User: The target is the spore protease YyaC from Clostridia.

Target sequence: MLSFPFLARSPSTEPHPPAKVKYHYQDPLVVEKLSEALQEYLLRLNPPPARPLVVVGIGTDRSTGDSLGPLVGSKLAAFPDLPAAVYGTLEDPVHASNLKEKLELITATFGNPFIMAIDACLGHSENVGNITLAPGALKPGAGVNKNLPAVGDLHFTGIVNVGGYMEYFVLQNTRLSLVMRMADQIAMAIYRGIRRRHGLEDDLPAAQGFQ

Starting minibinder: SVFNMDDPEDRRFARRIMELYERFQAVRARGGEDSPEMADVFASDDALLASPEAREKFQALIEWLAQQ

Predicted structure:
């Protein structure tokens, strides 16, 4: 056999996660559902021998609506025993003006990283409050910054407010409580999902994590 | 409802916000992101949206616009 006819991962005999998943941040089971989906995506997309796992929170603390990524990053940095590197925190954010530089640093540091990106977005009113997890790259700041490079192999997106109108003012007027709750759910889902992927976490009832 | 376009006060609020956003876009279009004019735009935005009631009204306005 001469070739790698495609950059395929080995077929799995387990059920595949869907092309993306979407759960509302107020769903009582959102952390468990997202962490299970994340574990399945990581097993499928980053099988052994696993690439170094890197989480990149994208955004700033200049507005509540753009702070989701850095909030998740800061929460993850506070967890013990996460077998992943974390970039993009409130104190050291990854955002439009430094994204390319940060991605170059990450690649130089880890060689062939598996990157999981997190960003807020604006969307249709019926989707506000939904957290999505999907394979493939995230195009950061969709709707406000059109020239940013695509990021990652897997991504979370939080839909924090209605898009299409006055986006800079909308991000500034986005409820901090919504963004903070989403950040809690995403951070805990990432923490549990990564640890389950690496055999570090067996069983966590949903009610005992973040409340 | 928190926001009703038939209410003259709500129309005035919407007009003020949209005029301010037009100023934002004009300043941004000429590269003025770090200018005193942009700082004045954001100060005016903060003043218009200082109260929880005003923030709810702005939220209702953008949701109303999305339905049009």
């Amino acid at each position: 056999m001469l070739s790698f006819p495609f950059l395929a991962r080995s077929p799995s005999t387990e059920p595949h996660p869907p092309a993306k998943v979407k759960y509302h941040y107020q769903d009582p089971l959102v952390v468990e559902k997202l962490s299970e989906a994340l574990q399945e995506y990581l097993l499928r997309l980053n099988p052994p021998p696993a690439r170094p796992l890197v989480v990149v929170g994208i955004g700033t603390d200049r507005s509540t609506g753009d702070s989701l990524g850095p909030l998740v990053g800061s929460k993850l940095a506070a967890f013990p025993d996460l077998p992943a590197a974390v970039y993009g925190t409130l104190e050291d954010p990854v955002h439009a003006s430094n994204l390319k530089e940060k991605l170059e640093l990450i690649t130089a540091t880890f060689g062939n990283p598996f990157i999981m990106a997190i960003d807020a977005c604006l969307g249709h009113s019926e989707n506000v409050g939904n957290i999505t997890l999907a394979p493939g790259a995230l195009k950061p700041g969709a709707g406000v910054n059109k020239n940013l490079p695509a990021v990652g192999d897997l991504h979370f997106t939080g839909i924090v407010n209605v898009g299409g109108y006055m986006e800079y003012f909308v991000l500034q007027n986005t409820r901090l409580s919504l963004v903070m709750r989403m950040a809690d759910q995403i951070a805990m889902a990432i923490y549990r999902g990564i640890r389950r992927r690496h055999g570090l976490e067996d069983d966590l009832p949903a009610a005992q994590g973040f409340q | 409802s928190v926001f009703n376009m038939d209410d003259p006060e709500d129309r005035r609020f919407a007009r003020r916000i949209m005029e301010l956003y037009e100023r934002f876009q004009a300043v941004r279009a000429r590269g003025g992101e770090d200018s005193p004019e942009m700082a004045d735009v954001f100060a005016s935005d903060d003043a218009l949206l200082a109260s929880p009631e005003a923030r709810e009204k702005f939220q209702a306005l953008i949701e109303w616009l999305a339905q049009q």

Model: All the structures and binding effects that follow come from computation, not from measurement.

User: What does A66E do in the first round?

Model: A66E ranks far lower than the starting design, which remains the reference, meaning the best design so far. Binder Ala66, in helix 3, only grazes target Val162, and with glutamate there the binder cannot be placed reliably. A longer, charged side chain probably fits poorly beside that nonpolar residue.

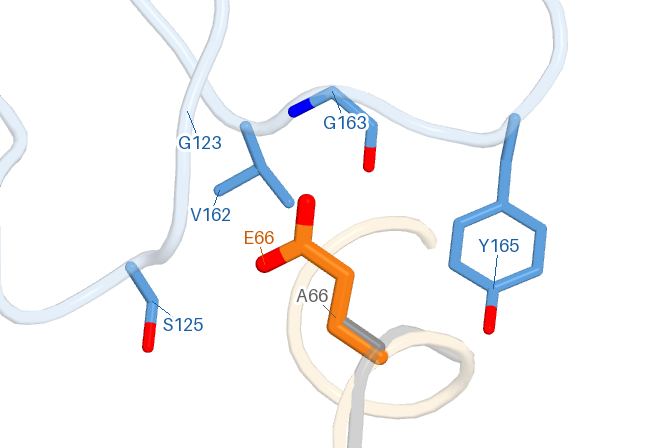
A66E is overlaid on the earlier pose, with the old side chain gray, the new one orange and target residues, including Val162 and Tyr165, blue. Throughout, dashed lines are the polar contacts of just the one model drawn; only those that persist from model to model count as bonds in the text.

User: What about L65A?

Model: L65A ranks about level with the reference and is not kept. Binder Leu65 rests against target Tyr165, and alanine still reaches that ring, suggesting that leucine's extra bulk adds little.

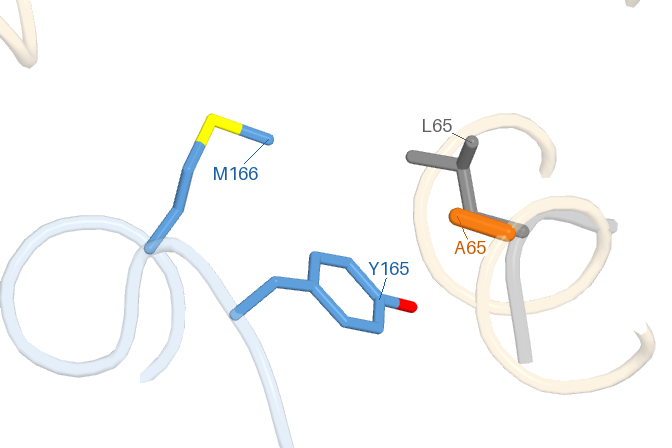
L65A is shown beside target Tyr165 and Met166.

User: How does I17M fare?

Model: I17M ranks far higher and becomes the reference. In binder helix 1, Ile17 lies against target Met166, whereas the new methionine meets target Phe169. Its unbranched, flexible side chain may settle against the aromatic ring in a way that the stiffer isoleucine cannot.

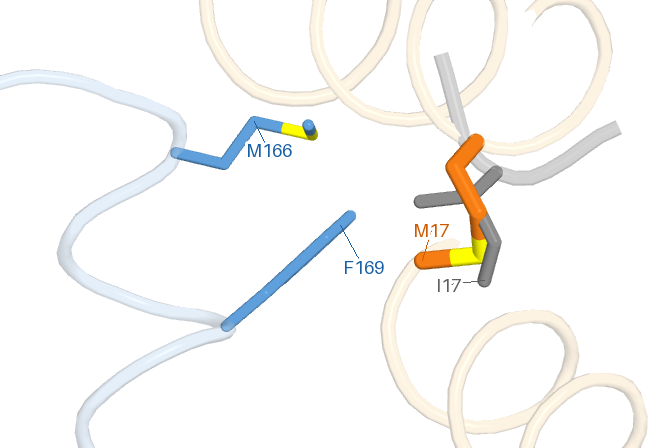
I17M is shown with target Met166 and Phe169.

User: What happens with R55V/A66M?

Model: R55V/A66M is expected to hurt greatly and is dropped. Binder Arg55, in helix 3, leans on target Asn173 and hydrogen-bonds to it through the binder backbone, while valine hardly reaches it. Binder Met66 meets target Gly164 and Tyr165, making more contact than alanine does.

Elsewhere, binder Asp45 and Leu49 pick up target Asn173 as binder Phe58 loses it, and the salt bridge from binder Glu56 to target Arg175 disappears. The cost cannot be assigned to either mutation alone.

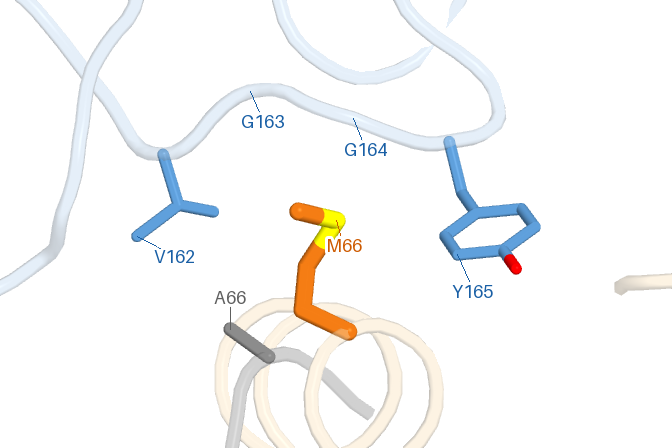
A66M is shown near target Val162, Gly164 and Tyr165.

User: And L20W/F58Y?

Model: L20W/F58Y ranks far lower, so the reference stands. Binder Leu20 touches target Phe169, and binder Phe58 nestles among target Met166, Phe169, Val170 and Asn173. The variant has no dependable predicted placement. A bulky tryptophan or an added hydroxyl could disrupt this largely nonpolar patch, but the round does not separate them.

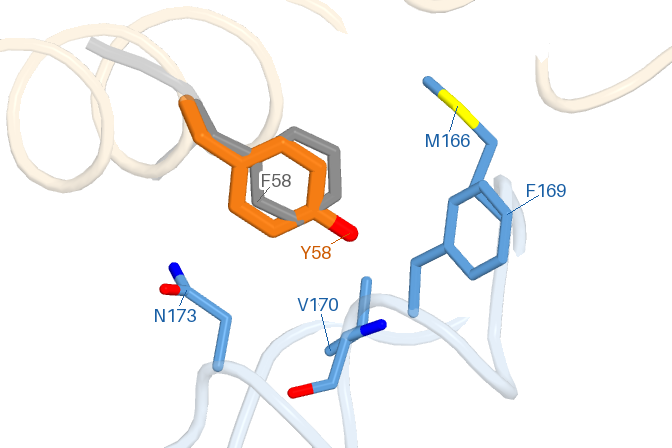
F58Y is overlaid on the earlier pose among target Met166, Phe169, Val170 and Asn173.

User: What comes of R55H/F58V?

Model: R55H/F58V also ranks far lower and is discarded. In the reference, binder Arg55 and Phe58 both meet target Asn173, with the phenylalanine also covering the nonpolar patch beside it. Shorter side chains might leave this surface unfilled, though the variant's pose is too uncertain to read new contacts from.

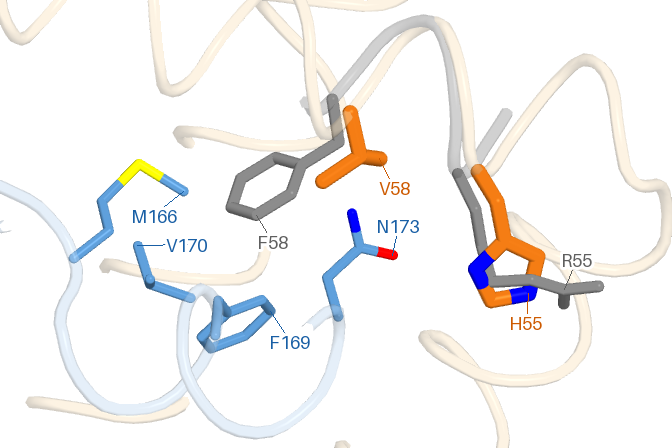
R55H/F58V is shown with target Met166, Phe169, Val170 and Asn173.

User: How does L65W compare?

Model: L65W ranks lower, so leucine stays. Tryptophan lies against target Tyr165 just as leucine does, and binder Met18 gains contact with target Met166. These contacts do not explain the decline.

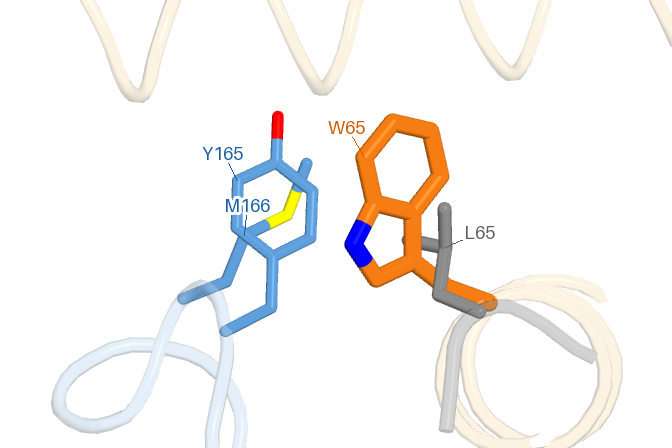
L65W is shown next to target Tyr165 and Met166.

User: What is the effect of Q25E?

Model: Q25E is expected to help, and it joins I17M in the reference. Neither glutamine nor glutamate at this helix 1 position keeps a consistent contact with the target. Elsewhere, binder Tyr21 comes to rest on target Tyr168, while binder Phe42 loses its close fit with target Gln172. The benefit may be indirect, through charge or helix positioning, but the contacts leave the cause open.

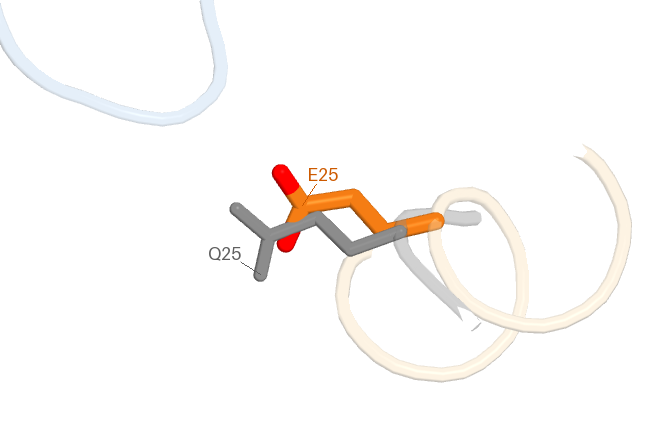
Q25E is shown with no target residue near enough to draw.

User: What about Q59D?

Model: Q59D is expected to hurt and is left out. Binder Gln59, in helix 3, hydrogen-bonds to target Asn161, whereas aspartate bonds to target Asn173. Binder Glu63 gains a hydrogen bond to target Ser125, but binder Tyr21 loses target Tyr168 and binder Phe58 loses target Met166. The shorter side chain may shift the binder as it changes partners, loosening the aromatic contacts.

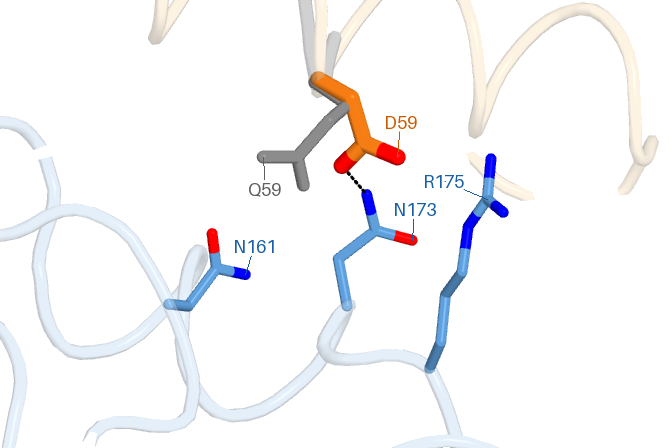
Q59D is shown with target Asn161, Asn173 and Arg175.

User: How does Y21V/F42I do?

Model: Y21V/F42I ranks far lower and is not adopted. Binder Tyr21 lies across target Met166, Tyr168 and Phe169 and hydrogen-bonds to the backbone of target Glu167 and Tyr168. Valine keeps only the Met166 and Phe169 contacts. In binder helix 2, Phe42 just brushes the target, and isoleucine makes no lasting contact.

Binder Arg28 also slips off target Tyr168, and binder Ile62 off target Tyr165 and Met166. Both new residues branch close to the backbone, which helices tend to disfavor, but the share of each is unknown.

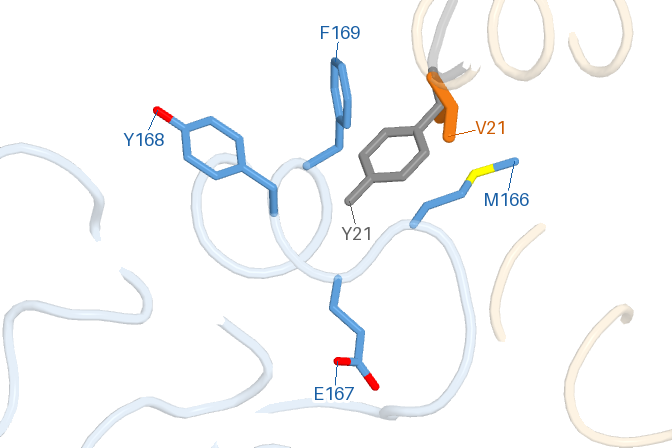
Y21V is shown beside target Met166, Glu167, Tyr168 and Phe169.

User: And F24W?

Model: F24W is expected to hurt badly, so phenylalanine stays. Either ring at this helix 1 position contacts target Tyr168 and Phe169. With tryptophan, binder Phe42 gains target Tyr168, while binder Tyr21 loses that contact and its hydrogen bonds to the target backbone. The larger ring plausibly crowds the site and displaces its neighbors.

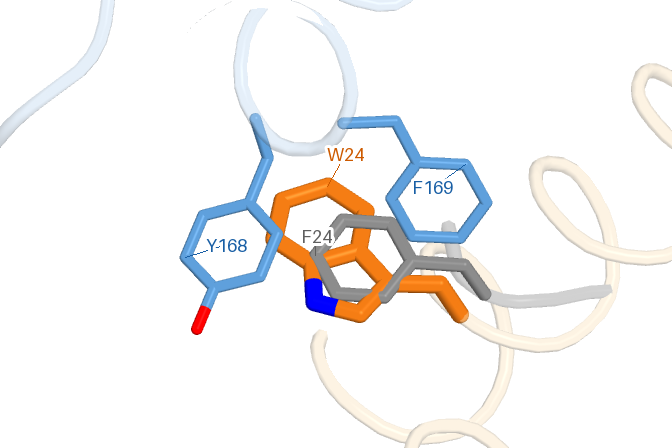
F24W is shown against target Tyr168 and Phe169.

User: What does L20K/R55H do?

Model: L20K/R55H ranks far lower, leaving the reference unchanged. Binder Lys20 retains leucine's contact with target Phe169 and adds a hydrogen bond to target Asn173. Binder His55 sits against target Arg175, giving up arginine's hold on target Asn173.

A salt bridge appears between binder Asp34 and target Arg62, while binder Tyr21 loses its bonds to the target backbone. This suggests a shifted binder whose new polar contacts do not make up for the old fit, though neither mutation is tested alone.

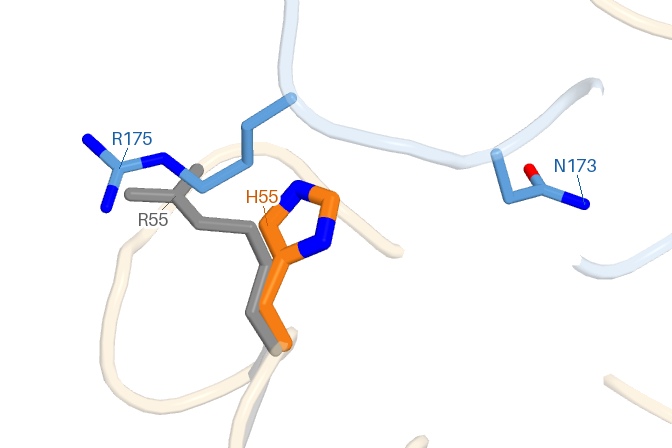
R55H is shown near target Asn173 and Arg175, with the old binder overlaid on the new pose.

User: What happens with M18F/D45K?

Model: M18F/D45K ranks higher, and both mutations enter the reference. In binder helix 1, Met18 only skims target Met166, whereas phenylalanine lies against target Tyr165 and Met166. In binder helix 2, Lys45 keeps aspartate's contact with target Phe169 and adds a hydrogen bond to target Gln172.

Binder Met17 also gains target Met166, while binder Arg28 leaves target Tyr168. The ring may cover more nonpolar surface, and lysine's length may bring a polar partner within reach, so either or both could be responsible.

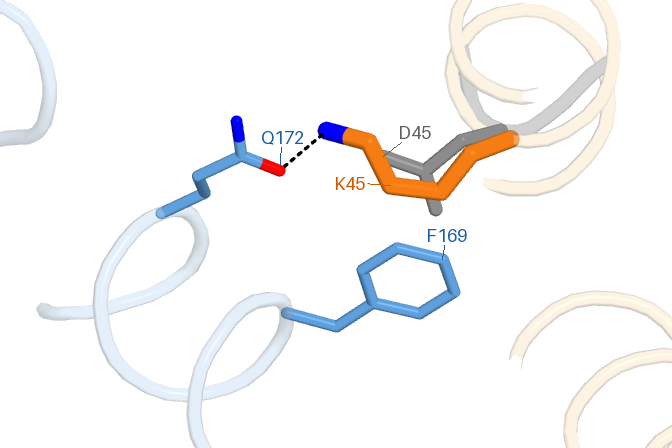
D45K is shown with target Phe169 and Gln172.

User: How about Y21F/F42E?

Model: Y21F/F42E leaves the ranking about unchanged and is not carried forward. Lacking the hydroxyl, binder Phe21 makes no hydrogen bonds to the target backbone, and it leaves target Tyr168 while staying on Met166 and Phe169. Binder Glu42 gives up phenylalanine's contact with target Tyr168 and just grazes target Gln172. Binder Arg28 now rests on and hydrogen-bonds to target Tyr168, which may compensate.

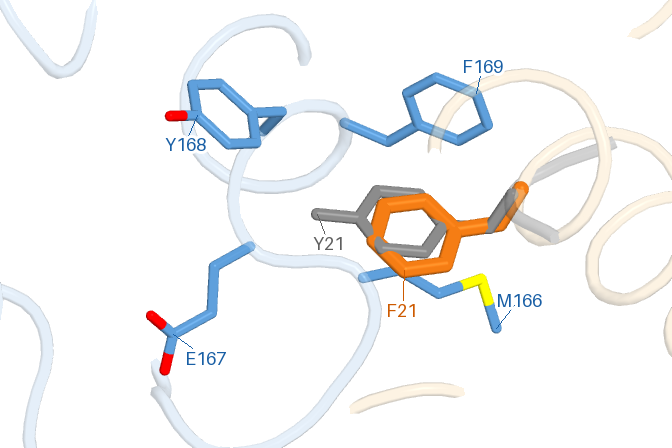
Y21F is shown alongside target Met166, Glu167, Tyr168 and Phe169.

User: What does A66V change?

Model: A66V is expected neither to help nor to hurt, so alanine stays. Valine fits against target Val162 and Tyr165, which alanine scarcely reaches, and binder Arg28 regains target Tyr168. Extra contact near the end of helix 3 apparently brings little.

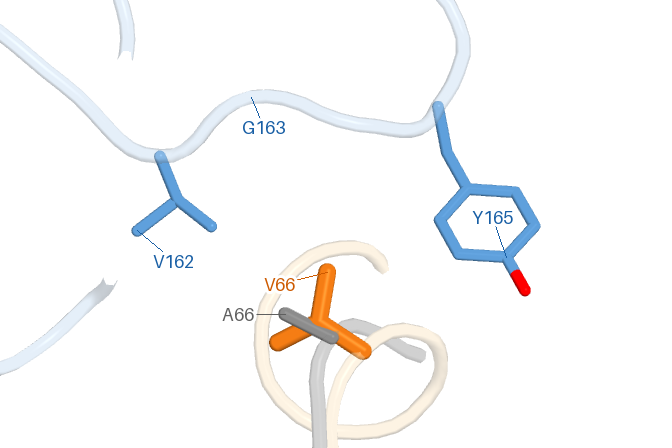
A66V is shown near target Val162, Gly163 and Tyr165.

User: And F58A?

Model: F58A ranks far lower and is set aside. Binder Phe58 spans target Met166, Phe169, Val170 and Asn173, while alanine only brushes Asn173. Binder Met17 also loses target Phe169, and binder Tyr21 loses target Tyr168. New contacts, including a hydrogen bond from binder Gln59 to target Asn173, do not offset this. Since the mutation comes alone, it points to the ring as an anchor for the interface.

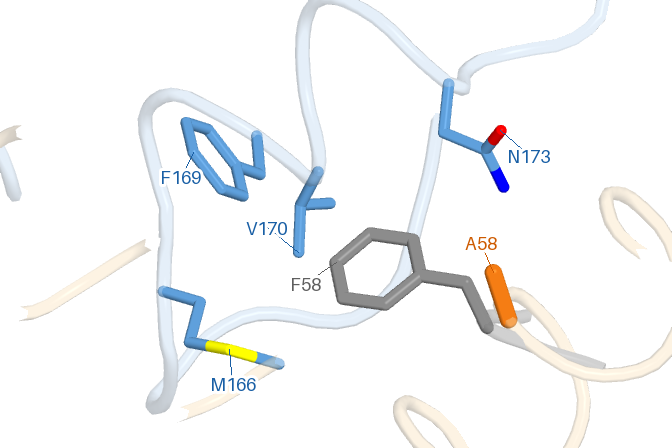
F58A is shown among target Met166, Phe169, Val170 and Asn173.

User: How does L20V/F58V fare?

Model: L20V/F58V is expected to hurt severely, and the reference holds. Binder Val20 still touches target Phe169, but binder Val58 keeps only target Asn173 of the ring's partners. Binder Met17 loses target Met166, and binder Tyr21 again loses target Tyr168. In light of F58A, the missing ring is a likely cause, although L20V may contribute.

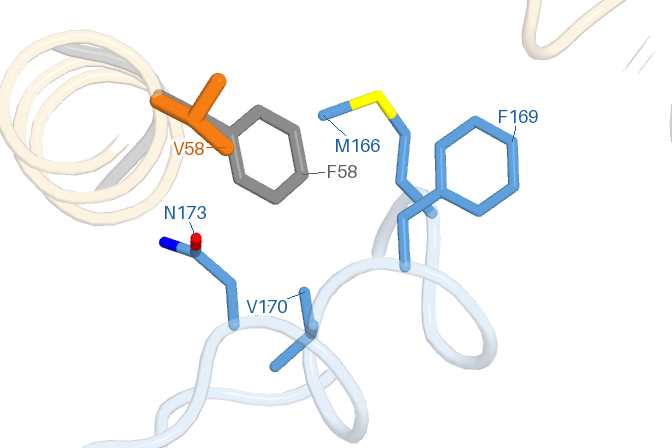
F58V is shown facing target Met166, Phe169, Val170 and Asn173.

User: What about Y21D?

Model: Y21D ranks about the same and is not kept. Aspartate touches only target Met166, giving up tyrosine's aromatic contacts and its hydrogen bonds to the target backbone, and binder Met17 loses target Phe169. The contacts do not explain why this is tolerated. It does caution against blaming earlier declines on the lost contacts of binder Tyr21 alone.

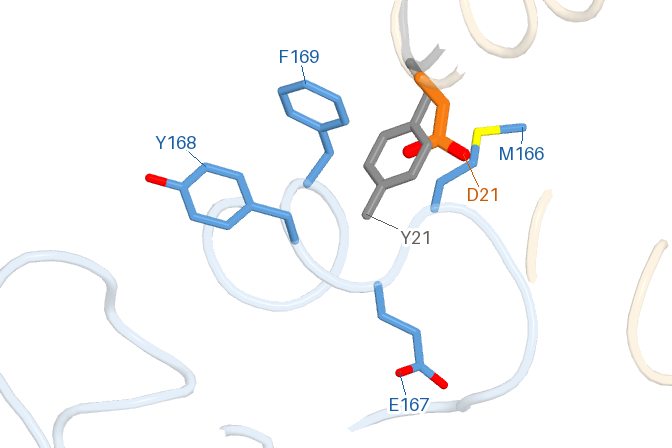
Y21D is shown with target Met166, Glu167, Tyr168 and Phe169.

User: Which design comes out best overall?

Model: The design carrying I17M/M18F/Q25E/D45K does. It ranks far higher than the start, and its interface is predicted with confidence.

Final sequence: SVFNMDDPEDRRFARRMFELYERFEAVRARGGEDSPEMADVFASKDALLASPEAREKFQALIEWLAQQ

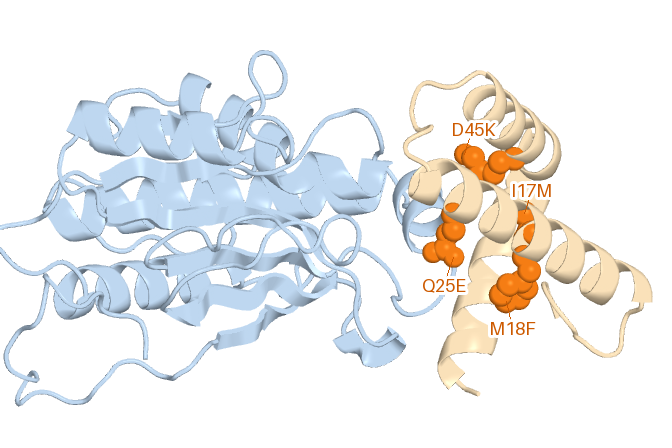
The whole final complex is shown with the target pale blue, the binder pale orange and the side chains changed by I17M/M18F/Q25E/D45K as orange spheres.

User: What does this target want from a binder?

Model: The predictions favor closely fitted nonpolar side chains around target Tyr165, Met166, Tyr168, Phe169 and Val170. The clearest preferences in the binder are phenylalanine at 58, phenylalanine over tryptophan at 24, and flexible methionine over isoleucine at 17. Binder Leu20 and Ile62 complete this surface, though neither is probed alone.

Around that core, the predictions favor binder Gln59 reaching target Asn161, and the pairing of binder Phe18 on target Tyr165 and Met166 with binder Lys45 bonded to target Gln172. Glutamate at binder position 25 is expected to help without consistently touching the target. Binder position 21 is more tolerant than its contacts suggest, while 65 accepts leucine or alanine and 66 accepts alanine or valine.

The binder changes to avoid, by these predictions, are removing the ring at 58, tryptophan at 24 or 65, aspartate at 59 and glutamate at 66. The pairs Y21V/F42I and L20W/F58Y are also disfavored, as is every pair tried that replaces binder Arg55.